# Fitting an antibody Fv to a helical face of RelE/StbE

The site on this target, the mRNA interferase RelE/StbE from Actinomycetes, poses a problem of mixed chemistry. Leucines, a proline and aromatic rings lie along helices and a neighbouring strand, right beside charged side chains. An antibody has to cover the greasy surface while leaving each polar group either a partner or access to water.

Target sequence: MTYEIIWEPRATNAALRFLKDDPVGLSAVYETVDTLAAEPRPANSIPYGSDDVLRLHIGDYRILYLIDDDVIRILVTHLGRVT

Starting Fv, heavy and light variable domains: VH: EVQLVQSGAEVKKPGESLKISCKGSGYTFGIQNIGWVRQMPGKGLEWMGIIIARINFIRYSPSFQGQVTISADKSITTAYLQWSSLKASDTAMYYCARLVSFKNGIDLHWGQGTLVTVSS VL: DIVMTQTPLSSPVTLGQPASISCRSSQSLVDSKGRNWLYWLQQRPGQPPRLLIYEASKRASGVPDRFSGSGAGTDFTLKISRVEAEDVGVYYCMQNLDYTWTFGGGTKVEIK

Folding the sequences together gives this model.
């Protein structure tokens, strides 16, 4: 079962802000997010308010995502960088 | 090495649809932006829009918003530019271009161009 | 929308003499880290464009030393110190602030 990964506008805009000066770090983010398609709830993800909303840390980045098991979709809702 | 290979020249009539392609090879095709650029005969370069397919980002130049559709395939190895109804004024050379960022540099890779001729 | 104004429209030059092309943007092209998101492109007759200069002043790989870029903010200049026959073509400035691309109108460099 493979989930469709959709980036919401807030997360997309954050990625655009970081991409010009940290393409390597964003590559790692993209690679990790892509793995959620086959494994939506990896052991290193942390529930954030509900079982369907999770947070991952990737290098200096944190992502927040929502799992919709009914339509087999993951929404990336937030991307942040620890500076 | 990044390479962009565009689909071949097209000869069309007004009102026909068209979809041209830009196939990338090299690293991480979907991370870098792909821009589409029009060059009308004897004229300068005009930005049409960009796509970063992996993050669901498409932006059109105001002059081209609603005139064309930019898309990519699911594997994000090929970007597309399409018209639902061509006009004679769409006769031009169309380029795709990819901005490539390195730790200590930037490069801008261009496809070879696709000549589109729209005439009665 | 950022508007790029390029002068001159045409620059006929004697072989071995310098050429200077000016580009002005309607707003600053400086990002929060002080980088200028200004590019210079060369389009030889019958060819796709090619990158000459990025970040206003940095030469792309394989670009000869006779090409130099300068300026910051809204005013930028491309100079060719000694024009060679292979430099014939059209030169464009381009901005890439905020993932929009805007080109100047182009400057045709030709040998007179």
């Amino acid at each position: 079962m493979t989930y469709e990964i959709i980036w919401e506008p807030r997360a997309t805009n954050a990625a655009l802000r970081f991409l010009k000066d940290d393409p390597v770090g964003l590559s790692a983010v993209y690679e990790t997010v892509d793995t959620l398609a086959a494994e939506p709830r990896p052991a290193n993800s942390i529930p954030y308010g509900s079982d369907d909303v999770l947070r991952l840390h990737i290098g200096d980045y944190r992502i927040l995502y929502l799992i919709d098991d009914d339509v087999i979709r993951i929404l990336v809702t937030h991307l942040g960088r620890v500076t | 090495e990044v390479q962009l290979v565009q689909s071949g020249a097209e000869v069309k009539k007004p009102g026909e649809s068209l979809k041209i392609s830009c196939k990338g090879s090299g690293y991480t095709f979907g991370i870098q932006n792909i821009g589409w650029v029009r060059q009308m005969p004897g004229k300068g370069l005009e930005w049409m829009g960009i796509i970063i397919a992996r993050i669901n980002f498409i932006r059109y130049s105001p002059s081209f918003q609603g005139q064309v559709t930019i898309s990519a395939d699911k594997s994000i190895t090929t970007a597309y530019l399409q018209w639902s109804s061509l006009k004679a004024s769409d006769t031009a050379m169309y380029y795709c271009a990819r901005l490539v960022s390195f730790k200590n540099g930037i490069d801008l890779h261009w496809g070879q161009g696709t000549l589109v001729t729209v005439s009665s | 929308d950022i508007v790029m104004t390029q002068t001159p429209l045409s620059s006929p030059v004697t072989l071995g003499q310098p050429a200077s092309i000016s580009c002005r943007s309607s707003q600053s092209l400086v990002d929060s880290k002080g980088r200028n998101w200004l590019y210079w492109l060369q389009q030889r007759p019958g060819q796709p464009p090619r990158l000459l200069i990025y970040e206003a002043s940095k030469r792309a790989s394989g670009v000869p030393d006779r090409f130099s870029g300068s300026g910051a903010g809204t005013d930028f200049t491309l100079k060719i110190s000694r024009v060679e026959a292979e430099d014939v073509g059209v030169y464009y400035c381009m901005q890439n602030l905020d993932y929009t691309w805007t080109f100047g109108g182009g400057t045709k460099v030709e040998i007179k």

All structures and binding effects here are computed predictions, not laboratory measurements. Numbering runs sequentially along each chain, not by an antibody scheme. Each candidate is made from and compared with the baseline, the best design so far.

## 1. Heavy F29K

Heavy Phe29, in CDR-H1, has no persistent contact with the target. If F29K is made, predicted binding stays about the same. The Fv adopts a different pose, with Lys29 forming a salt bridge to target Asp51. That pairing brings no evident net gain, and the starting design remains the baseline.

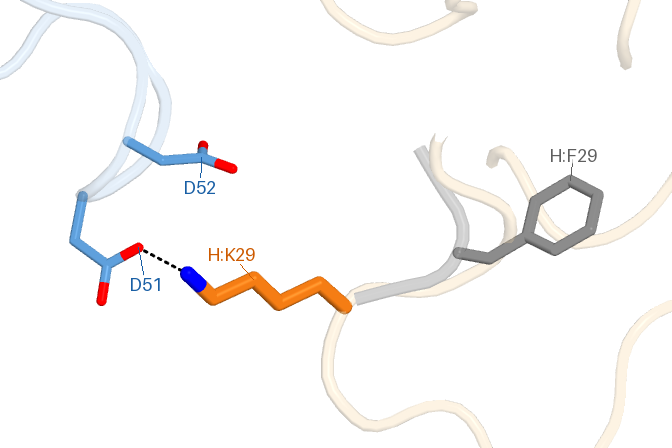
Heavy F29K near target Asp51 and Asp52, with the old binder laid onto the new pose, the old side chain gray, the new one orange and target residues blue. These views use one predicted model apiece and draw its polar contacts as dashes; only those that persist from model to model count as bonds in the text.

## 2. Light Y99F

Light Tyr99, in CDR-L3, lies against target Leu16 and Lys20 and hydrogen-bonds to the Leu16 backbone. The Y99F variant shows reduced predicted binding. It cannot be placed reliably on the target. Phenylalanine keeps the ring but lacks the hydroxyl, so the missing hydrogen bond is a plausible cause. Tyr99 stays.

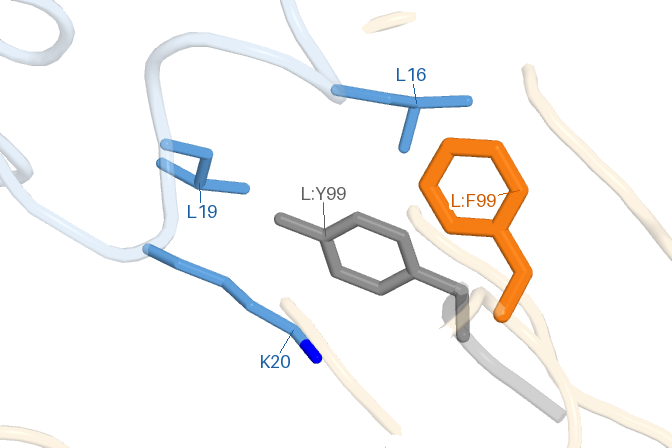
Light Y99F laid onto the earlier pose, with target Leu16, Leu19 and Lys20.

## 3. Light D98I

Light Asp98, also in CDR-L3, only grazes target Lys20. The computed effect of D98I on binding is detrimental. No dependable pose emerges, and so slight a contact explains little. Aspartate may offer longer-range attraction to the lysine or help shape the loop, and it is retained.

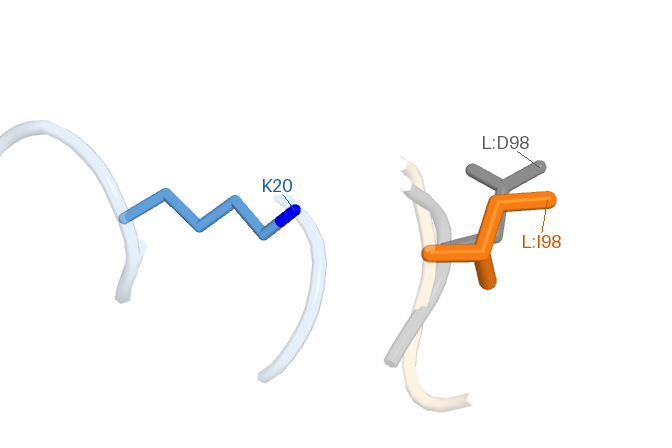
Light D98I laid onto the earlier pose, with target Lys20.

## 4. Heavy S101F

Heavy Ser101, in CDR-H3, rests against target Pro23. Against the target, the S101F variant is predicted to perform far better than the baseline. Phe101 keeps the proline contact and reaches target Leu19 and Lys20 as well. The ring probably covers a nonpolar patch, including the lysine's hydrocarbon stem, that serine is too small to span. This candidate becomes the baseline.

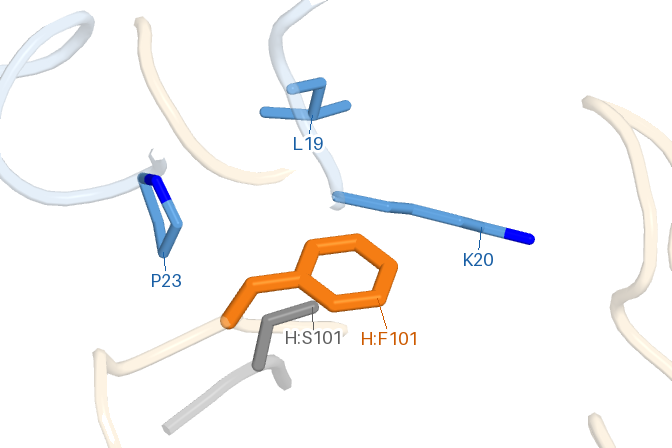
Heavy S101F with target Leu19, Lys20 and Pro23.

## 5. Heavy F101T

F101T puts threonine in place of the heavy-chain ring that now spans target Leu19, Lys20 and Pro23. The expected effect on affinity is detrimental. Thr101 reaches only Pro23, as serine did, which supports the idea that this position rewards broad nonpolar coverage. Phe101 is kept.

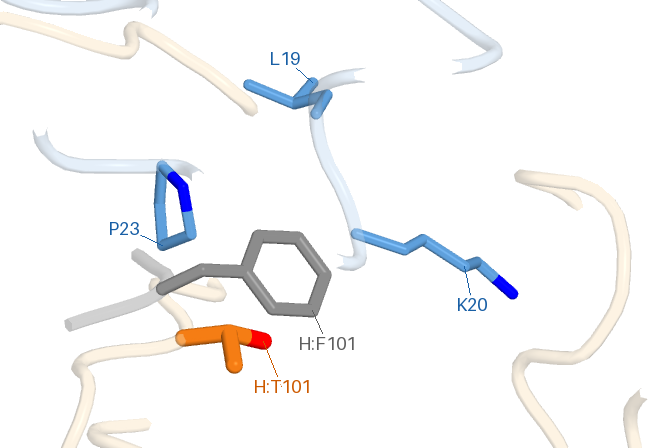
Heavy F101T with target Leu19, Lys20 and Pro23.

## 6. Light Y99F

Y99F returns in the background carrying heavy Phe101, where light Tyr99 simply leans on target Leu16. Modelled binding strength for this variant is far lower than for the baseline. Its placement is again uncertain. This baseline shows no hydrogen bond from Tyr99 to the target, so the contacts do not explain why the hydroxyl seems to matter. Tyrosine stays.

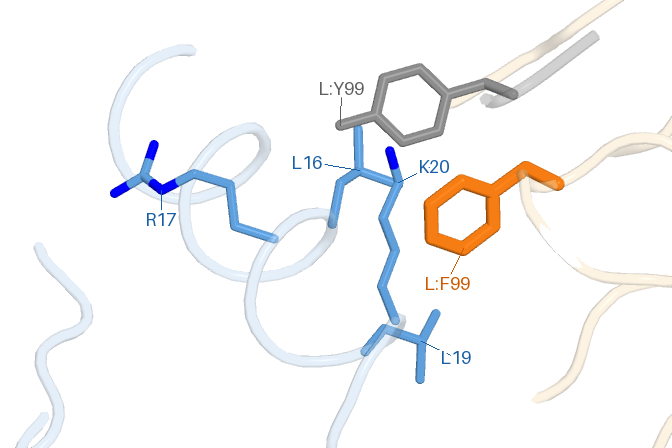
Light Y99F with target Leu16, Arg17, Leu19 and Lys20.

## 7. Heavy I55P

Heavy Ile55, in CDR-H2, nestles among target Trp7, Thr12, Ala15, Leu16 and Tyr30, and its backbone hydrogen-bonds to Thr12. If I55P is made, binding is expected to be severely compromised. No convincing pose results. Proline has less reach, lacks an amide hydrogen and constrains the main chain, so it could disturb both packing and hydrogen bonding. The mutation is dropped.

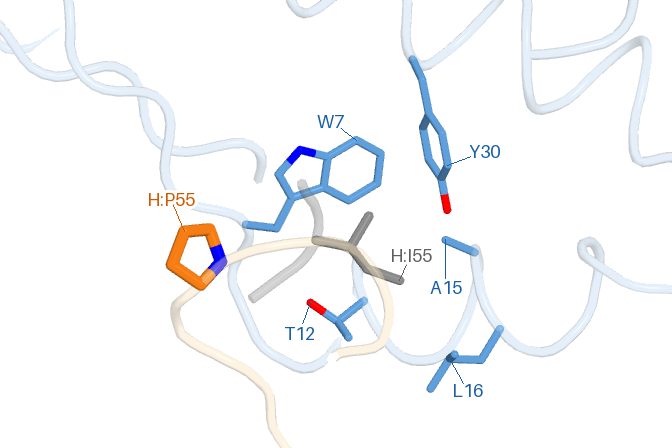
Heavy I55P laid onto the earlier pose, with target Trp7, Thr12, Ala15, Leu16 and Tyr30.

## 8. Heavy G30T

Heavy Gly30, in CDR-H1, just brushes target Tyr30. The G30T variant shows sharply reduced predicted binding. Its position on the target is unresolved. A branched side chain may not fit here, or the loop may need backbone angles that glycine adopts more easily. Glycine remains.

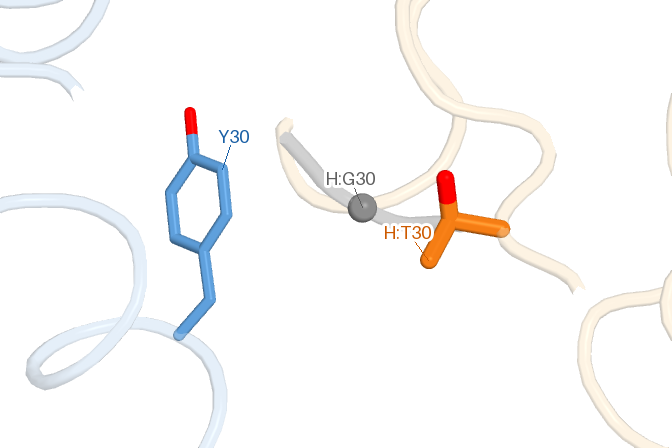
Heavy G30T laid onto the earlier pose, with target Tyr30.

## 9. Light Y99M

Y99M exchanges light Tyr99, which sits against target Leu16, for flexible, nonpolar methionine. The computed effect on binding is strongly detrimental. The complex has no trustworthy geometry. Taken with phenylalanine, this suggests that hydrophobicity alone is insufficient and that the position prefers a hydroxyl held on a rigid ring. The baseline is unchanged.

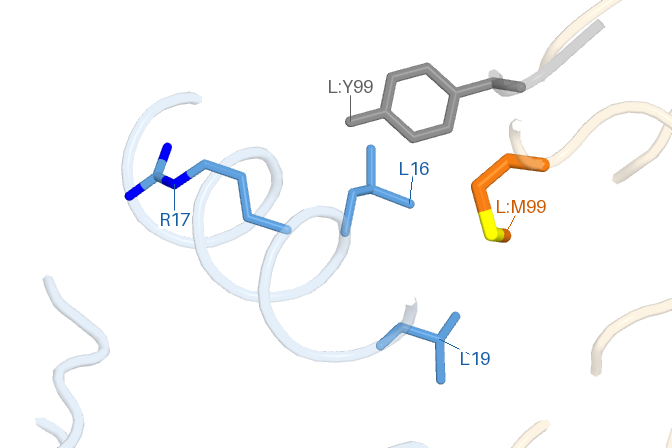
Light Y99M with target Leu16, Arg17 and Leu19.

## 10. Heavy F102R

Heavy Phe102, in CDR-H3, makes only glancing contact with target Pro23. Against the target, the F102R variant is predicted to perform far worse than the baseline. There is no reliable pose to interpret. A charge may be poorly tolerated beside this nonpolar patch, or may unsettle the loop carrying heavy Phe101. Arginine is not kept.

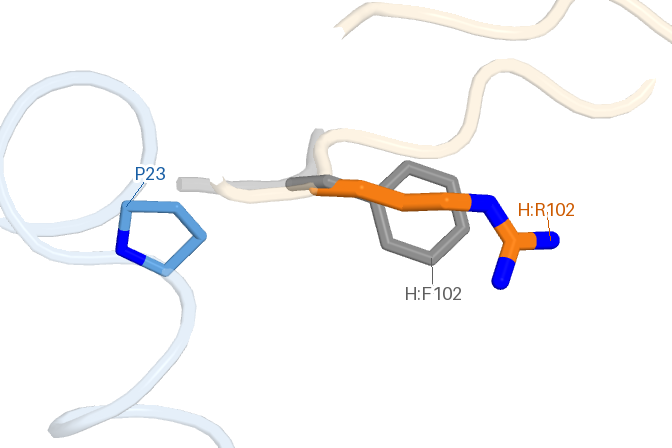
Heavy F102R laid onto the earlier pose, with target Pro23.

## 11. Light L97D

Light Leu97, in CDR-L3, hydrogen-bonds through its backbone to target Lys20. For L97D, the expected effect on affinity is a large loss. Although an acid near a lysine looks attractive, the variant has no well-defined pose. The leucine side chain may help hold the main chain where the lysine can reach it, and it stays.

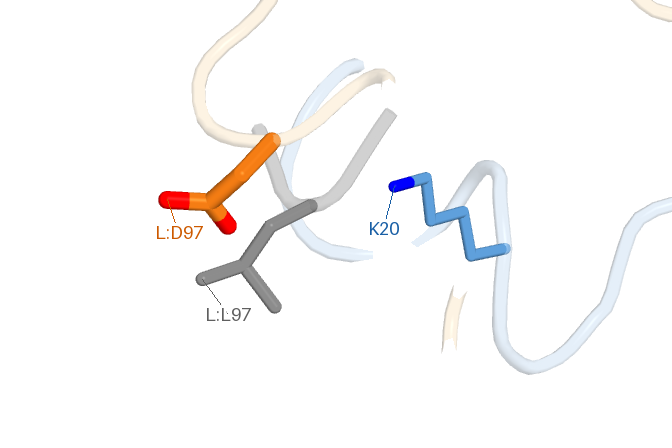
Light L97D laid onto the earlier pose, with target Lys20.

## 12. Heavy F57I

Heavy Phe57, in CDR-H2, covers target Thr12 and Leu16. Modelled binding strength for the F57I variant is far lower than for the baseline. Ile57 scarcely reaches either residue. The backbone hydrogen bond from heavy Ile55 to target Thr12 also disappears, as does the salt bridge from light Lys33 to target Asp21. The ring probably helps seat the whole Fv, and it is retained.

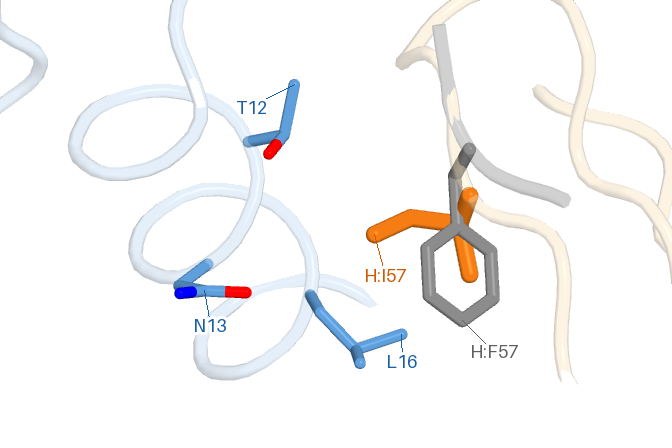
Heavy F57I with target Thr12, Asn13 and Leu16.

## 13. Heavy F102L

Heavy Phe102 lies at the fringe of the interface, skimming target Pro23. If F102L is made, binding is predicted to improve. Leu102 touches the proline just as lightly, so direct contacts do not explain the gain. Given the arginine result, a smaller side chain that is still nonpolar may suit the loop best. The baseline now carries heavy S101F+F102L.

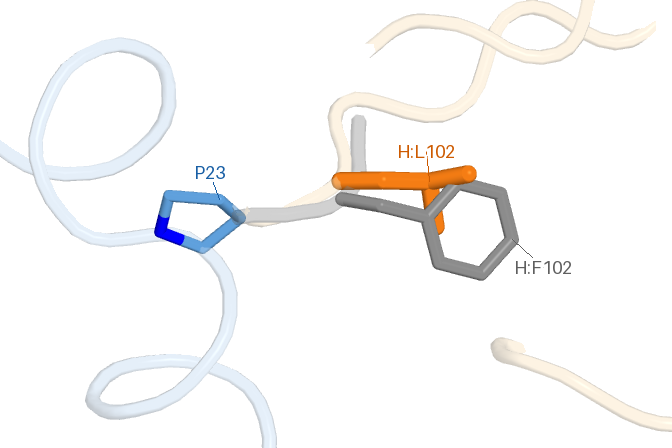
Heavy F102L with target Pro23.

## 14. Light R35K

Light Arg35, in CDR-L1, hydrogen-bonds to the backbone of target Lys20 and forms a salt bridge with target Asp21. The R35K variant shows essentially unchanged predicted binding. Lys35 makes no lasting target contact, but an unfavorable approach between light Asp31 and target Asp21 also goes away. Lost attraction and relieved repulsion may roughly cancel. The baseline keeps Arg35.

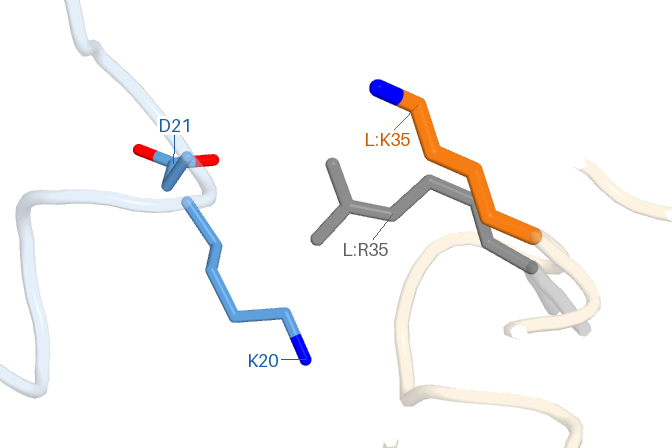
Light R35K with target Lys20 and Asp21.

## 15. Heavy R54A

Heavy Arg54, in CDR-H2, forms a salt bridge with target Asp34, lies against target Tyr30 and makes a backbone hydrogen bond to target Trp7. The computed effect of R54A on binding is strongly favorable. Ala54 keeps the hydrogen bond and the tyrosine contact, while the salt bridge is lost, along with the contact between heavy Ile55 and target Tyr30.

Those changes do not themselves explain a gain. Perhaps immobilizing and partly desolvating the arginine costs more than its salt bridge returns, or alanine lets the loop settle more comfortably. R54A joins the baseline.

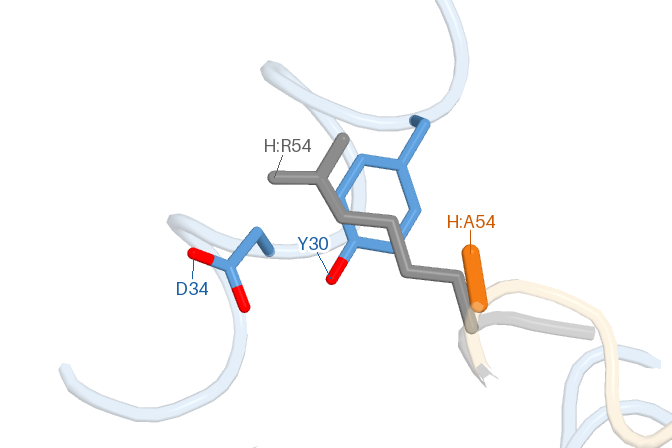
Heavy R54A with target Tyr30 and Asp34.

## 16. Heavy I55V

Heavy Ile55 now contacts target Trp7, Thr12, Ala15 and Leu16, with its backbone still bonded to Thr12. Against the target, the I55V variant is predicted to perform worse than the baseline. Valine preserves the hydrogen bond and the Trp7 and Thr12 contacts but loses Ala15 and Leu16. Isoleucine's extra carbon appears to fill useful space against the helix, so Ile55 stays.

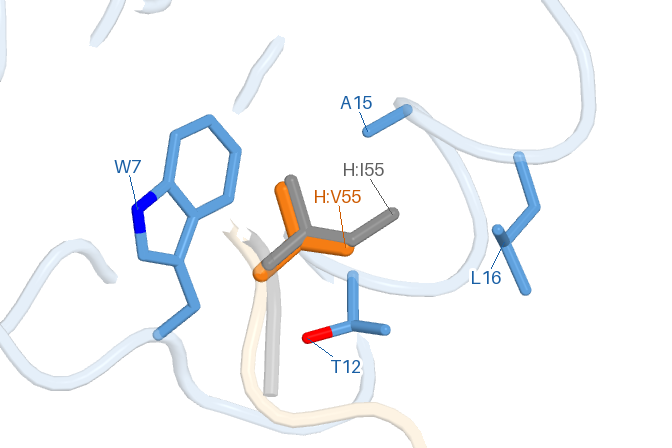
Heavy I55V with target Trp7, Thr12, Ala15 and Leu16.

## The best design in the series

The highest-ranked design is heavy R54A+S101F+F102L, with the light chain unchanged. It is predicted to bind far better than the start, and its interface is modelled with confidence.

Final sequence: VH: EVQLVQSGAEVKKPGESLKISCKGSGYTFGIQNIGWVRQMPGKGLEWMGIIIAAINFIRYSPSFQGQVTISADKSITTAYLQWSSLKASDTAMYYCARLVFLKNGIDLHWGQGTLVTVSS VL: DIVMTQTPLSSPVTLGQPASISCRSSQSLVDSKGRNWLYWLQQRPGQPPRLLIYEASKRASGVPDRFSGSGAGTDFTLKISRVEAEDVGVYYCMQNLDYTWTFGGGTKVEIK

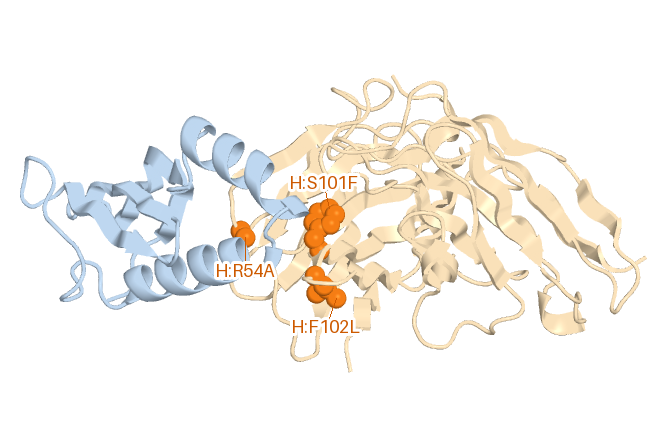
The whole final complex, with the target pale blue, the binder pale orange and the side chains that differ from the start as orange spheres.

## What this target wants from a binder

The predictions favor a heavy chain that supplies well-fitted nonpolar surface. Position 101 prefers a broad ring over target Leu19, Lys20 and Pro23. Position 55 prefers isoleucine, reaching from target Trp7 to Leu16, and position 57 prefers phenylalanine over target Thr12 and Leu16. Heavy Ile31 adds packing against target Leu19, Leu26 and Tyr30, and heavy Asn56 bonds to the target Trp7 backbone, though neither is varied here. Around these contacts, less bulk is favored: glycine at heavy 30, alanine at heavy 54 and leucine at heavy 102.

On the light chain, the predictions favor leaving CDR-L3 intact. Tyr99 combines packing with a hydrogen bond to the target Leu16 backbone, while the main chain of Asn96 and Leu97 engages target Lys20, with light Asp98 nearby. Light position 35 accepts either arginine or lysine.

The predictions argue against shrinking the side chains at heavy 55, 57 and 101, putting proline at heavy 55, removing the hydroxyl of light Tyr99, or introducing arginine at heavy 102 or aspartate at light 97. Residues that hardly touch the target are not necessarily free to change. Salt bridges are also a poor guide here, since gaining one can leave predicted binding level and losing one can accompany a large improvement. Close nonpolar fit with preserved backbone hydrogen bonds is what the predictions most consistently favor.